# Designing a minibinder against a fungal thioesterase domain-containing protein

The target is a thioesterase domain-containing protein from Sordariomycetes.

Target sequence: MEITGTPEERVQLLLDFASKSDKNWQSRISPYVKLLSVDASAPHPSVVFSFIVAECHNNASDNMHGGAIATLFDWATSMPLALVCRPGYWSFMGVSRSLNVSYLRPAPVGTECVVECEIVSVGKRLAMLRGTLRRRSDGAILAICNHDKVNTDPPVGKL

Starting binder sequence: SRRYEIAIDVPAADVPLVIFLIRQGYFDPRSIGVPADARLKILAIYENPDGKSYRLVLEVEEN

The predicted pose of the binder on its target:
């Protein structure tokens, strides 16, 4: 079994697999996400995506549903962990402890967005992740996210 | 259904992606010699003595 790549290639592979998934929760989000950039450097490894609001993301007011925004953040803000993970340390991507989203401006269908994702801090047990959803045309912040995760990697033994 | 364990050795650089694929159900079981419809679960991870690879102990569930 041999799969290798740079940190950027790893994030792109994760996005590619998520976009092919028939899992319902994120399956209507991931196909509209594209990787724009990766910065694996300390102290705040980060990933930036683009995202286009589609009809399937709508709420009753023809704007991106708040639950869809939360789903986008839940997935996207976890991606920087792929830049630092190793066995015993965030390789399982953890589980969410809290996901806090503030909805600041509407995102109508057709809006092209930038999703800025970063590790605020990460340790053996806990990670604080941050996301910002911006309208690409003028940089206006549409929503922000604070996402706390707990590491779920099994202990690594030695042979 | 049947359940059994196997072990695979994975180069250190590949471990995060292999774990992701297994946990999301995208890992092809045939690539490690088990039936295509098998479900895989990671039970344990060990660092191999070479310091360059890890052994993943997998539960295989067939049918």
């Amino acid at each position: 079994m041999e799969i290798t790549g740079t940190p950027e290639e790893r994030v792109q592979l994760l996005l590619d697999f998520a976009s092919k998934s028939d899992k319902n929760w994120q399956s209507r989000i991931s196909p509209y996400v594209k990787l724009l950039s990766v910065d694996a450097s300390a102290p705040h490894p980060s990933v930036v995506f683009s995202f286009i609001v589609a009809e399937c993301h709508n709420n009753a007011s023809d704007n991106m549903h708040g639950g869809a925004i939360a789903t986008l953040f839940d997935w996207a803000t976890s991606m920087p962990l792929a830049l630092v993970c190793r066995p015993g340390y965030w390789s399982f991507m953890g589980v969410s402890r809290s996901l806090n989203v503030s909805y600041l401006r509407p995102a109508p269908v057709g809006t092209e967005c930038v999703v800025e994702c970063e590790i605020v801090s990460v340790g053996k047990r806990l990670a604080m992740l941050r996301g910002t959803l911006r309208r690409r045309s003028d940089g206006a912040i549409l929503a922000i996210c604070n996402h706390d995760k707990v590491n779920t990697d099994p202990p690594v033994g030695k042979l | 259904s049947r359940r059994y364990e196997i072990a695979i050795d994975v180069p250190a650089a590949d471990v995060p992606l292999v774990i992701f694929l297994i946990r999301q159900g995208y890992f092809d079981p045939r690539s490690i010699g088990v039936p295509a419809d098998a479900r895989l679960k990671i039970l344990a991870i060990y660092e191999n003595p070479d310091g360059k690879s890890y052994r993943l102990v997998l539960e295989v569930e067939e049918n």

Every structure and outcome described here is a computed prediction, not a measurement.

## Round 1: I45A

Problem: The starting design is the first baseline. How does it fare with I45A, in its second strand?

Solution: I45A scores far below the baseline and is dropped. Binder I45 rests against target P154 and forms a backbone hydrogen bond with target G157. With alanine, the binder cannot be placed reliably, so there are no new contacts to compare. A branched side chain may help hold this strand in shape for pairing with the target.

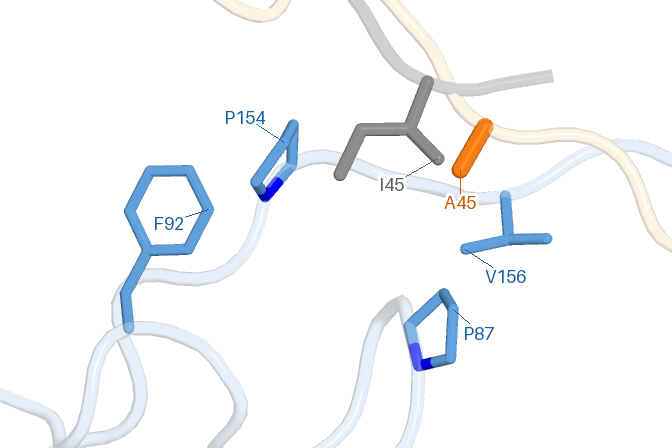
I45A near target P87, F92, P154 and V156, with the old side chain gray, the new one orange and target residues blue. These views use one predicted model apiece and draw its polar contacts as dashes; the text counts only contacts that most of the models share.

## Round 2: D14N and R23M

Problem: What happens when D14N and R23M remove two charges from the binder's first helix?

Solution: The pair scores level with the baseline, which stays. Binder N14 only grazes target I3, where D14 packed, while M23 lies against target F92 as arginine did. Binder L17 also picks up target L14. The F92 contact appears not to need a positive charge.

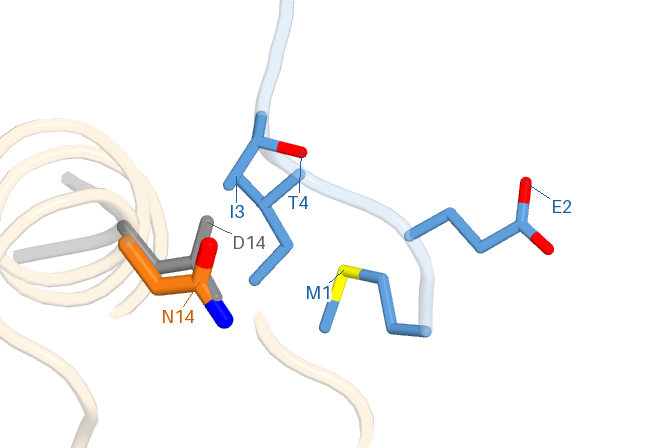
D14N beside target M1, E2, I3 and T4.

## Round 3: D14E and P49E

Problem: How do two glutamates fare, D14E in the first helix and P49E in a loop?

Solution: Together they score about even with the baseline and are not kept. The longer E14 reaches target T4 as well as I3, and E49 retains proline's contact with target L159. Binder F20 adds target A82 and C85, but the extra contacts bring no net benefit.

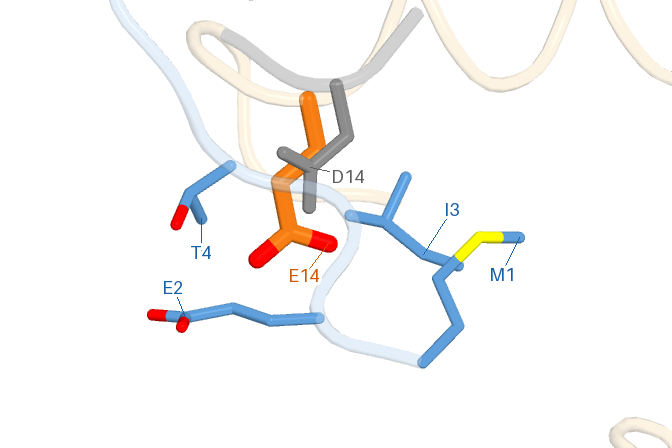
D14E with target M1, E2, I3 and T4.

## Round 4: V15A and Y26L

Problem: What comes of shrinking a helix residue and a loop residue with V15A and Y26L?

Solution: The variant scores on a par with the baseline and is set aside. Binder A15 still meets target P87. Binder L26 keeps tyrosine's contact with target F17 but not with S21, and binder I19 gains target P87. Smaller nonpolar groups seem adequate at both sites.

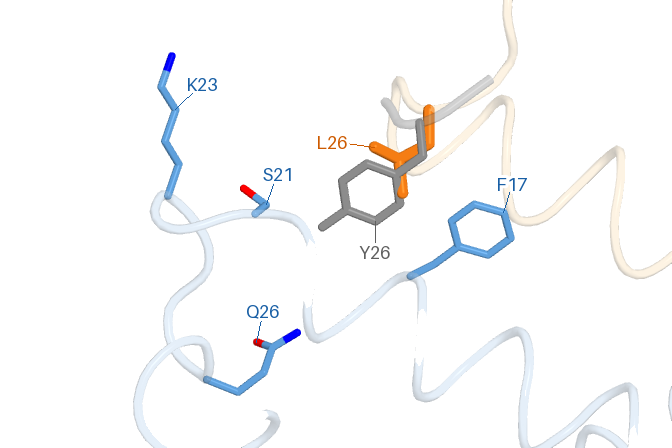
Y26L near target F17, S21, K23 and Q26.

## Round 5: P16G

Problem: P16G replaces a rigid ring in the first helix with glycine. What is the effect?

Solution: P16G scores far above the baseline and is carried forward. Proline packed against target C85, whereas glycine sits lightly against target C85, R86, P87 and S91. Nearby, the backbone of binder A13 gains a hydrogen bond to target R10, binder L17 meets that same arginine, and binder I19 reaches target P87. Removing the ring probably lets the helix settle closer, so its neighbors can engage.

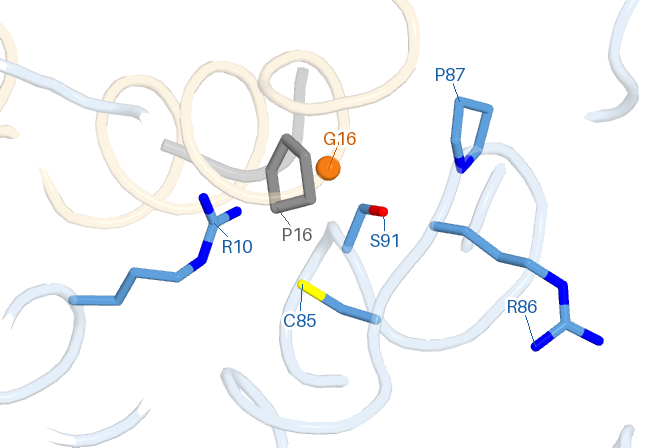
P16G among target R10, C85, R86, P87 and S91.

## Round 6: L17F

Problem: How does the design respond to L17F, an aromatic ring at the next helix position?

Solution: L17F scores above the baseline and joins P16G. Binder F17 keeps leucine's contacts with target I3, R10 and L14 and adds L13 and A82. The larger ring plausibly fills this mostly nonpolar patch better, even though binder F20 loses target M79 and binder L21 loses target F17.

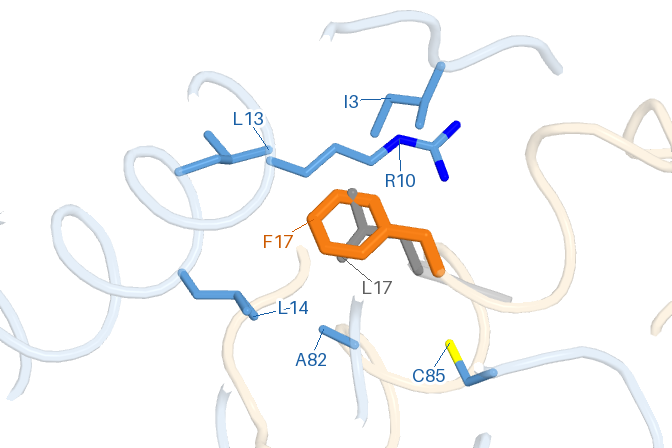
L17F with target I3, R10, L13, L14, A82 and C85.

## Round 7: Y54I

Problem: In the third strand, Y54I trades a ring for a branched side chain. What follows?

Solution: This change scores far below the baseline, so Y54 stays. Tyrosine touches both target P87 and V156, but isoleucine reaches only P87. Hydrogen bonds from binder A13 to target R10 and binder Y26 to target W75 disappear, as does binder F17's contact with target A82. Binder E47 gains target V156 and K158 without making up the difference. A flat ring may suit the proline surface better.

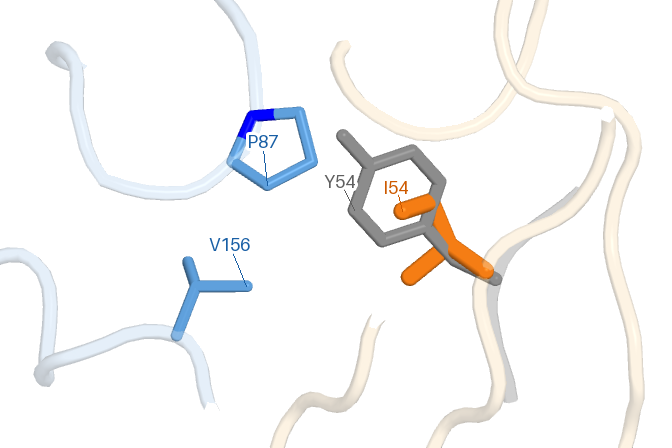
Y54I beside target P87 and V156.

## Round 8: D28L

Problem: Does it matter if D28L makes an acidic loop residue nonpolar?

Solution: D28L scores about the same as the baseline and is not adopted. Either side chain rests on target F17, so leucine's greasier surface finds no new partner. Binder Y26 loses its hydrogen bond to target W75, which suggests that this bond is dispensable.

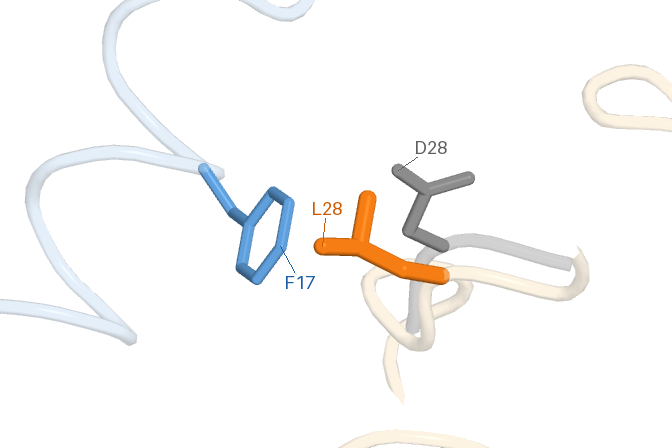
D28L next to target F17.

## Round 9: V10A

Problem: What does trimming the first strand with V10A do?

Solution: It scores level with the baseline, and V10 remains. Valine and alanine both merely brush target M1, so there is probably little packing to lose.

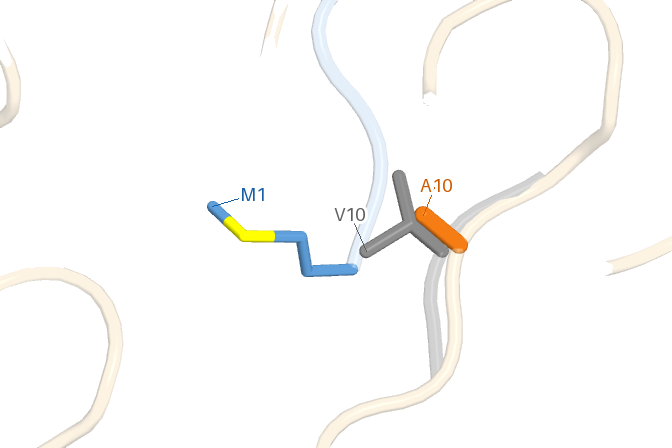
V10A near target M1.

## Round 10: F20M and R23H

Problem: F20M removes one ring from the first helix and R23H adds another. How does the pair compare?

Solution: The pair scores above the baseline, and both changes are kept. Binder M20 retains target A82, C85, S91 and M93, but gives up phenylalanine's contacts with L14 and L81 and its backbone hydrogen bond with S91. Binder H23 takes over arginine's place against target F92.

Elsewhere, binder V10 settles onto target M1, binder L21 shifts from target L14 to L13, and binder F17 loses target I3 and A82. Flexible methionine may fit more comfortably, or histidine may suit the F92 ring, but the contacts do not settle it and neither change is tested alone.

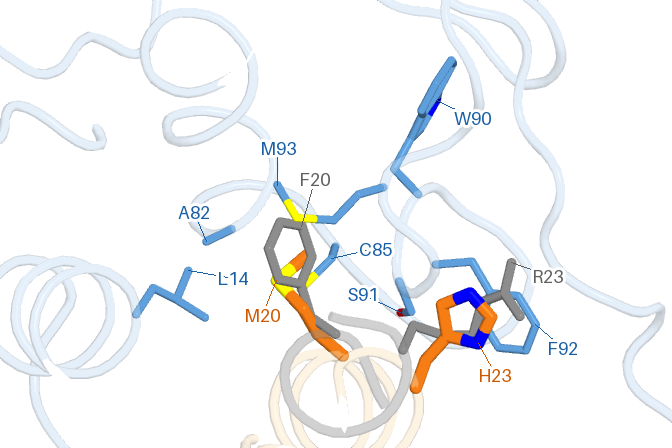
F20M and R23H with target L14, A82, C85, W90, S91, F92 and M93.

## Round 11: R55W

Problem: What results from R55W, which puts a bulky aromatic group in the third strand?

Solution: R55W scores even with the baseline and is left out. Tryptophan leans on target L159 just as arginine does, so the arginine's long stem may already supply enough surface. Binder M20 gains a backbone hydrogen bond with target S91, to no evident advantage.

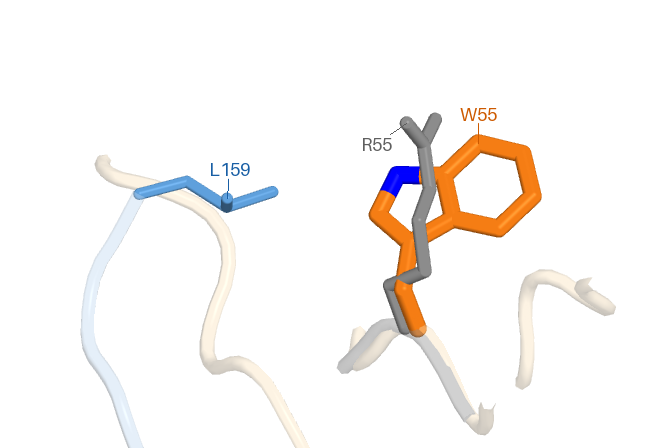
R55W beside target L159.

## Round 12: Q24I

Problem: How does Q24I, a polar-to-nonpolar change in the first helix, fare?

Solution: The design scores much like the baseline, which stands. Glutamine skims target F92 and M93, while isoleucine skims target L14. Neither engages closely, which may be why the choice matters little.

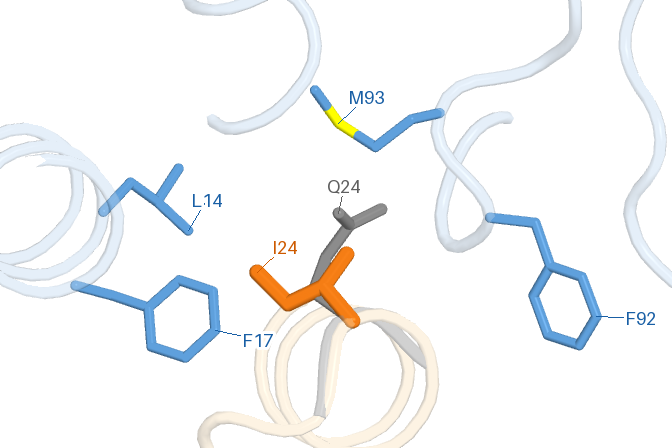
Q24I near target L14, F17, F92 and M93.

## Round 13: I45T

Problem: What happens when I45T places a small polar residue in the second strand?

Solution: I45T scores on a par with the baseline and is not carried forward. Threonine exchanges packing against target P154 and V156 for P87 and preserves the backbone hydrogen bond with target G157. Unlike alanine, both threonine and isoleucine branch at the beta carbon, a shape that favors strands. That may matter more than any particular packing partner, although alanine was tried on an earlier baseline.

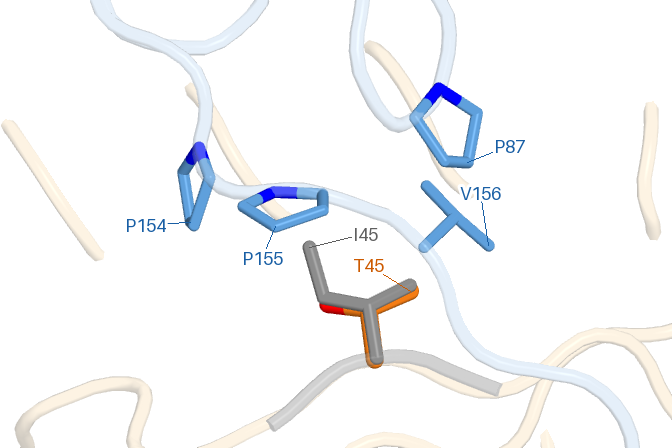
I45T with target P87, P154, P155 and V156.

## Round 14: Y54H

Problem: Y54H gives the third strand a smaller, more polar ring. How does it compare?

Solution: Histidine scores about level with the baseline, which keeps Y54. Binder H54 holds target P87 and loses V156, just as isoleucine did. Losing V156 alone therefore seems unable to explain round 7, and a flat aromatic ring against P87 is the likelier requirement.

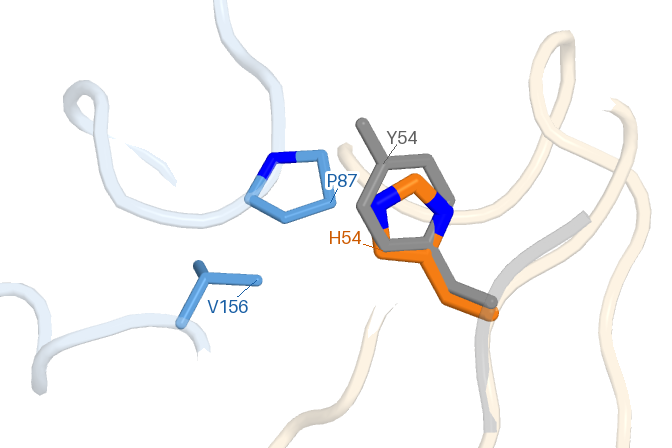
Y54H next to target P87 and V156.

## Round 15: I19Q and M20F

Problem: In the first helix, I19Q introduces an amide and M20F restores phenylalanine. What is the result?

Solution: The combination scores far below the baseline and is discarded. Binder I19 spans target P87, S91 and F92, whereas Q19 touches only S91, with a hydrogen bond. Binder F20 recovers target L14, L81 and the backbone bond with S91. Binder Q24 gains target M93, binder I45 swaps target P154 for P87, and binder V10 leaves target M1.

Lost nonpolar packing at position 19 is a plausible cause, but M20F also undoes part of round 10, so the blame cannot be divided.

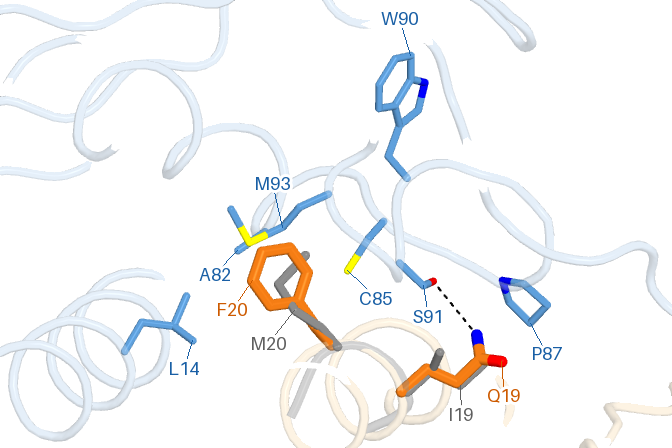
I19Q and M20F among target L14, A82, C85, P87, W90, S91 and M93.

## Round 16: N48T

Problem: What does N48T do in the loop after the second strand?

Solution: N48T scores roughly equal to the baseline and is passed over. Both residues make only glancing contact with target L159. Binder V10 loses target M1 at no apparent cost.

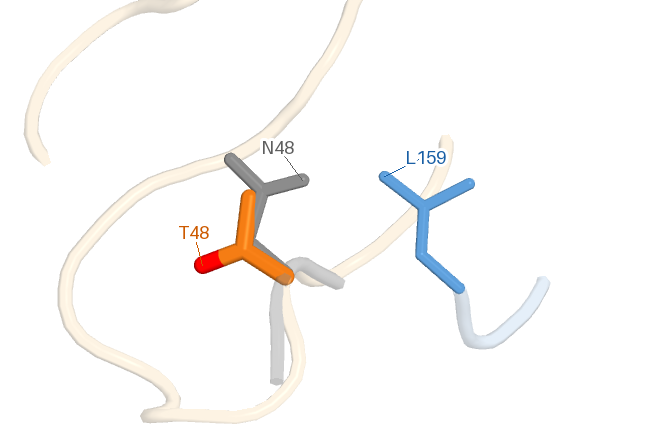
N48T near target L159.

## Round 17: V15A and Y26F

Problem: How does V15A in the helix fare alongside Y26F, which removes a hydroxyl from a loop?

Solution: These changes score even with the baseline, and neither is kept. Binder A15 maintains contact with target P87, and F26 lies against target L14 and F17 as tyrosine did, while binder V10 loses target M1. As in round 4, the hydroxyl seems unnecessary.

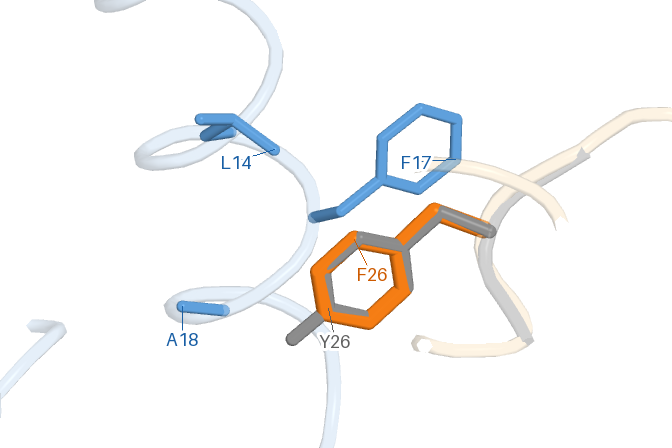
Y26F beside target L14, F17 and A18.

## Round 18: P49F

Problem: What follows when P49F replaces a loop proline with phenylalanine?

Solution: P49F scores about the same as the baseline, so P49 stays. Proline sits against target L159, while the larger ring only grazes it. As with glutamate in round 3, the position appears tolerant.

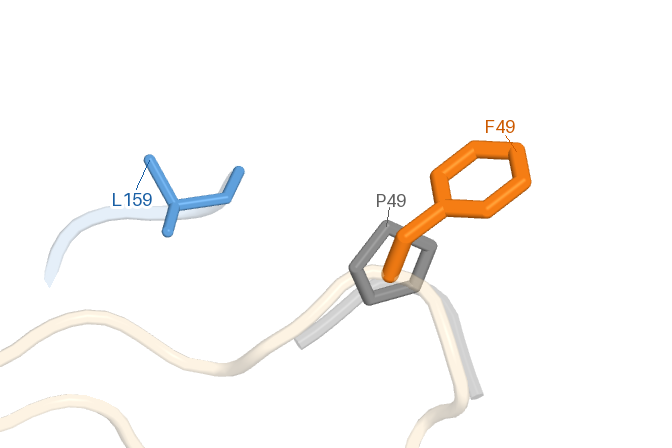
P49F with target L159.

## The best design

The round 10 design, carrying P16G, L17F, F20M and R23H, is the best overall. It scores far above the start, and its interface is predicted with confidence.

Final binder sequence: SRRYEIAIDVPAADVGFVIMLIHQGYFDPRSIGVPADARLKILAIYENPDGKSYRLVLEVEEN

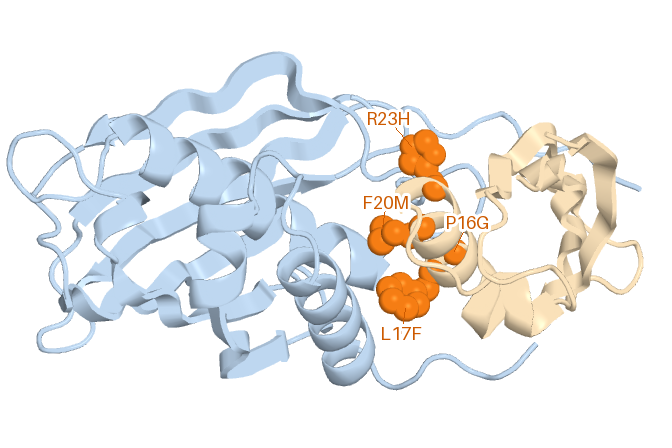
The whole final complex, with the target pale blue, the binder pale orange and side chains that differ from the start as orange spheres.

## What this target wants from a binder

The predictions favor a closely seated helix. Glycine at binder position 16 leaves room for a backbone hydrogen bond to target S91, and phenylalanine at 17 covers target R10, L13 and L14. Nonpolar binder I19 spans target P87, S91 and F92. Binder M20 and H23 are favored as a pair, with methionine against target A82, C85, S91 and M93 and histidine against F92.

They also favor a strand paired with the target's tail, through backbone bonds from binder I45 to target G157 and from binder E47 to target G157 and L159. Binder position 45 appears to need a beta-branched side chain, and position 54 an aromatic ring against target P87.

The binder choices to avoid are proline at 16, alanine at 45, isoleucine at 54, and Q19 combined with F20. The changes tried at 10, 14, 15, 24, 26, 28, 48, 49 and 55 make little difference to predicted binding.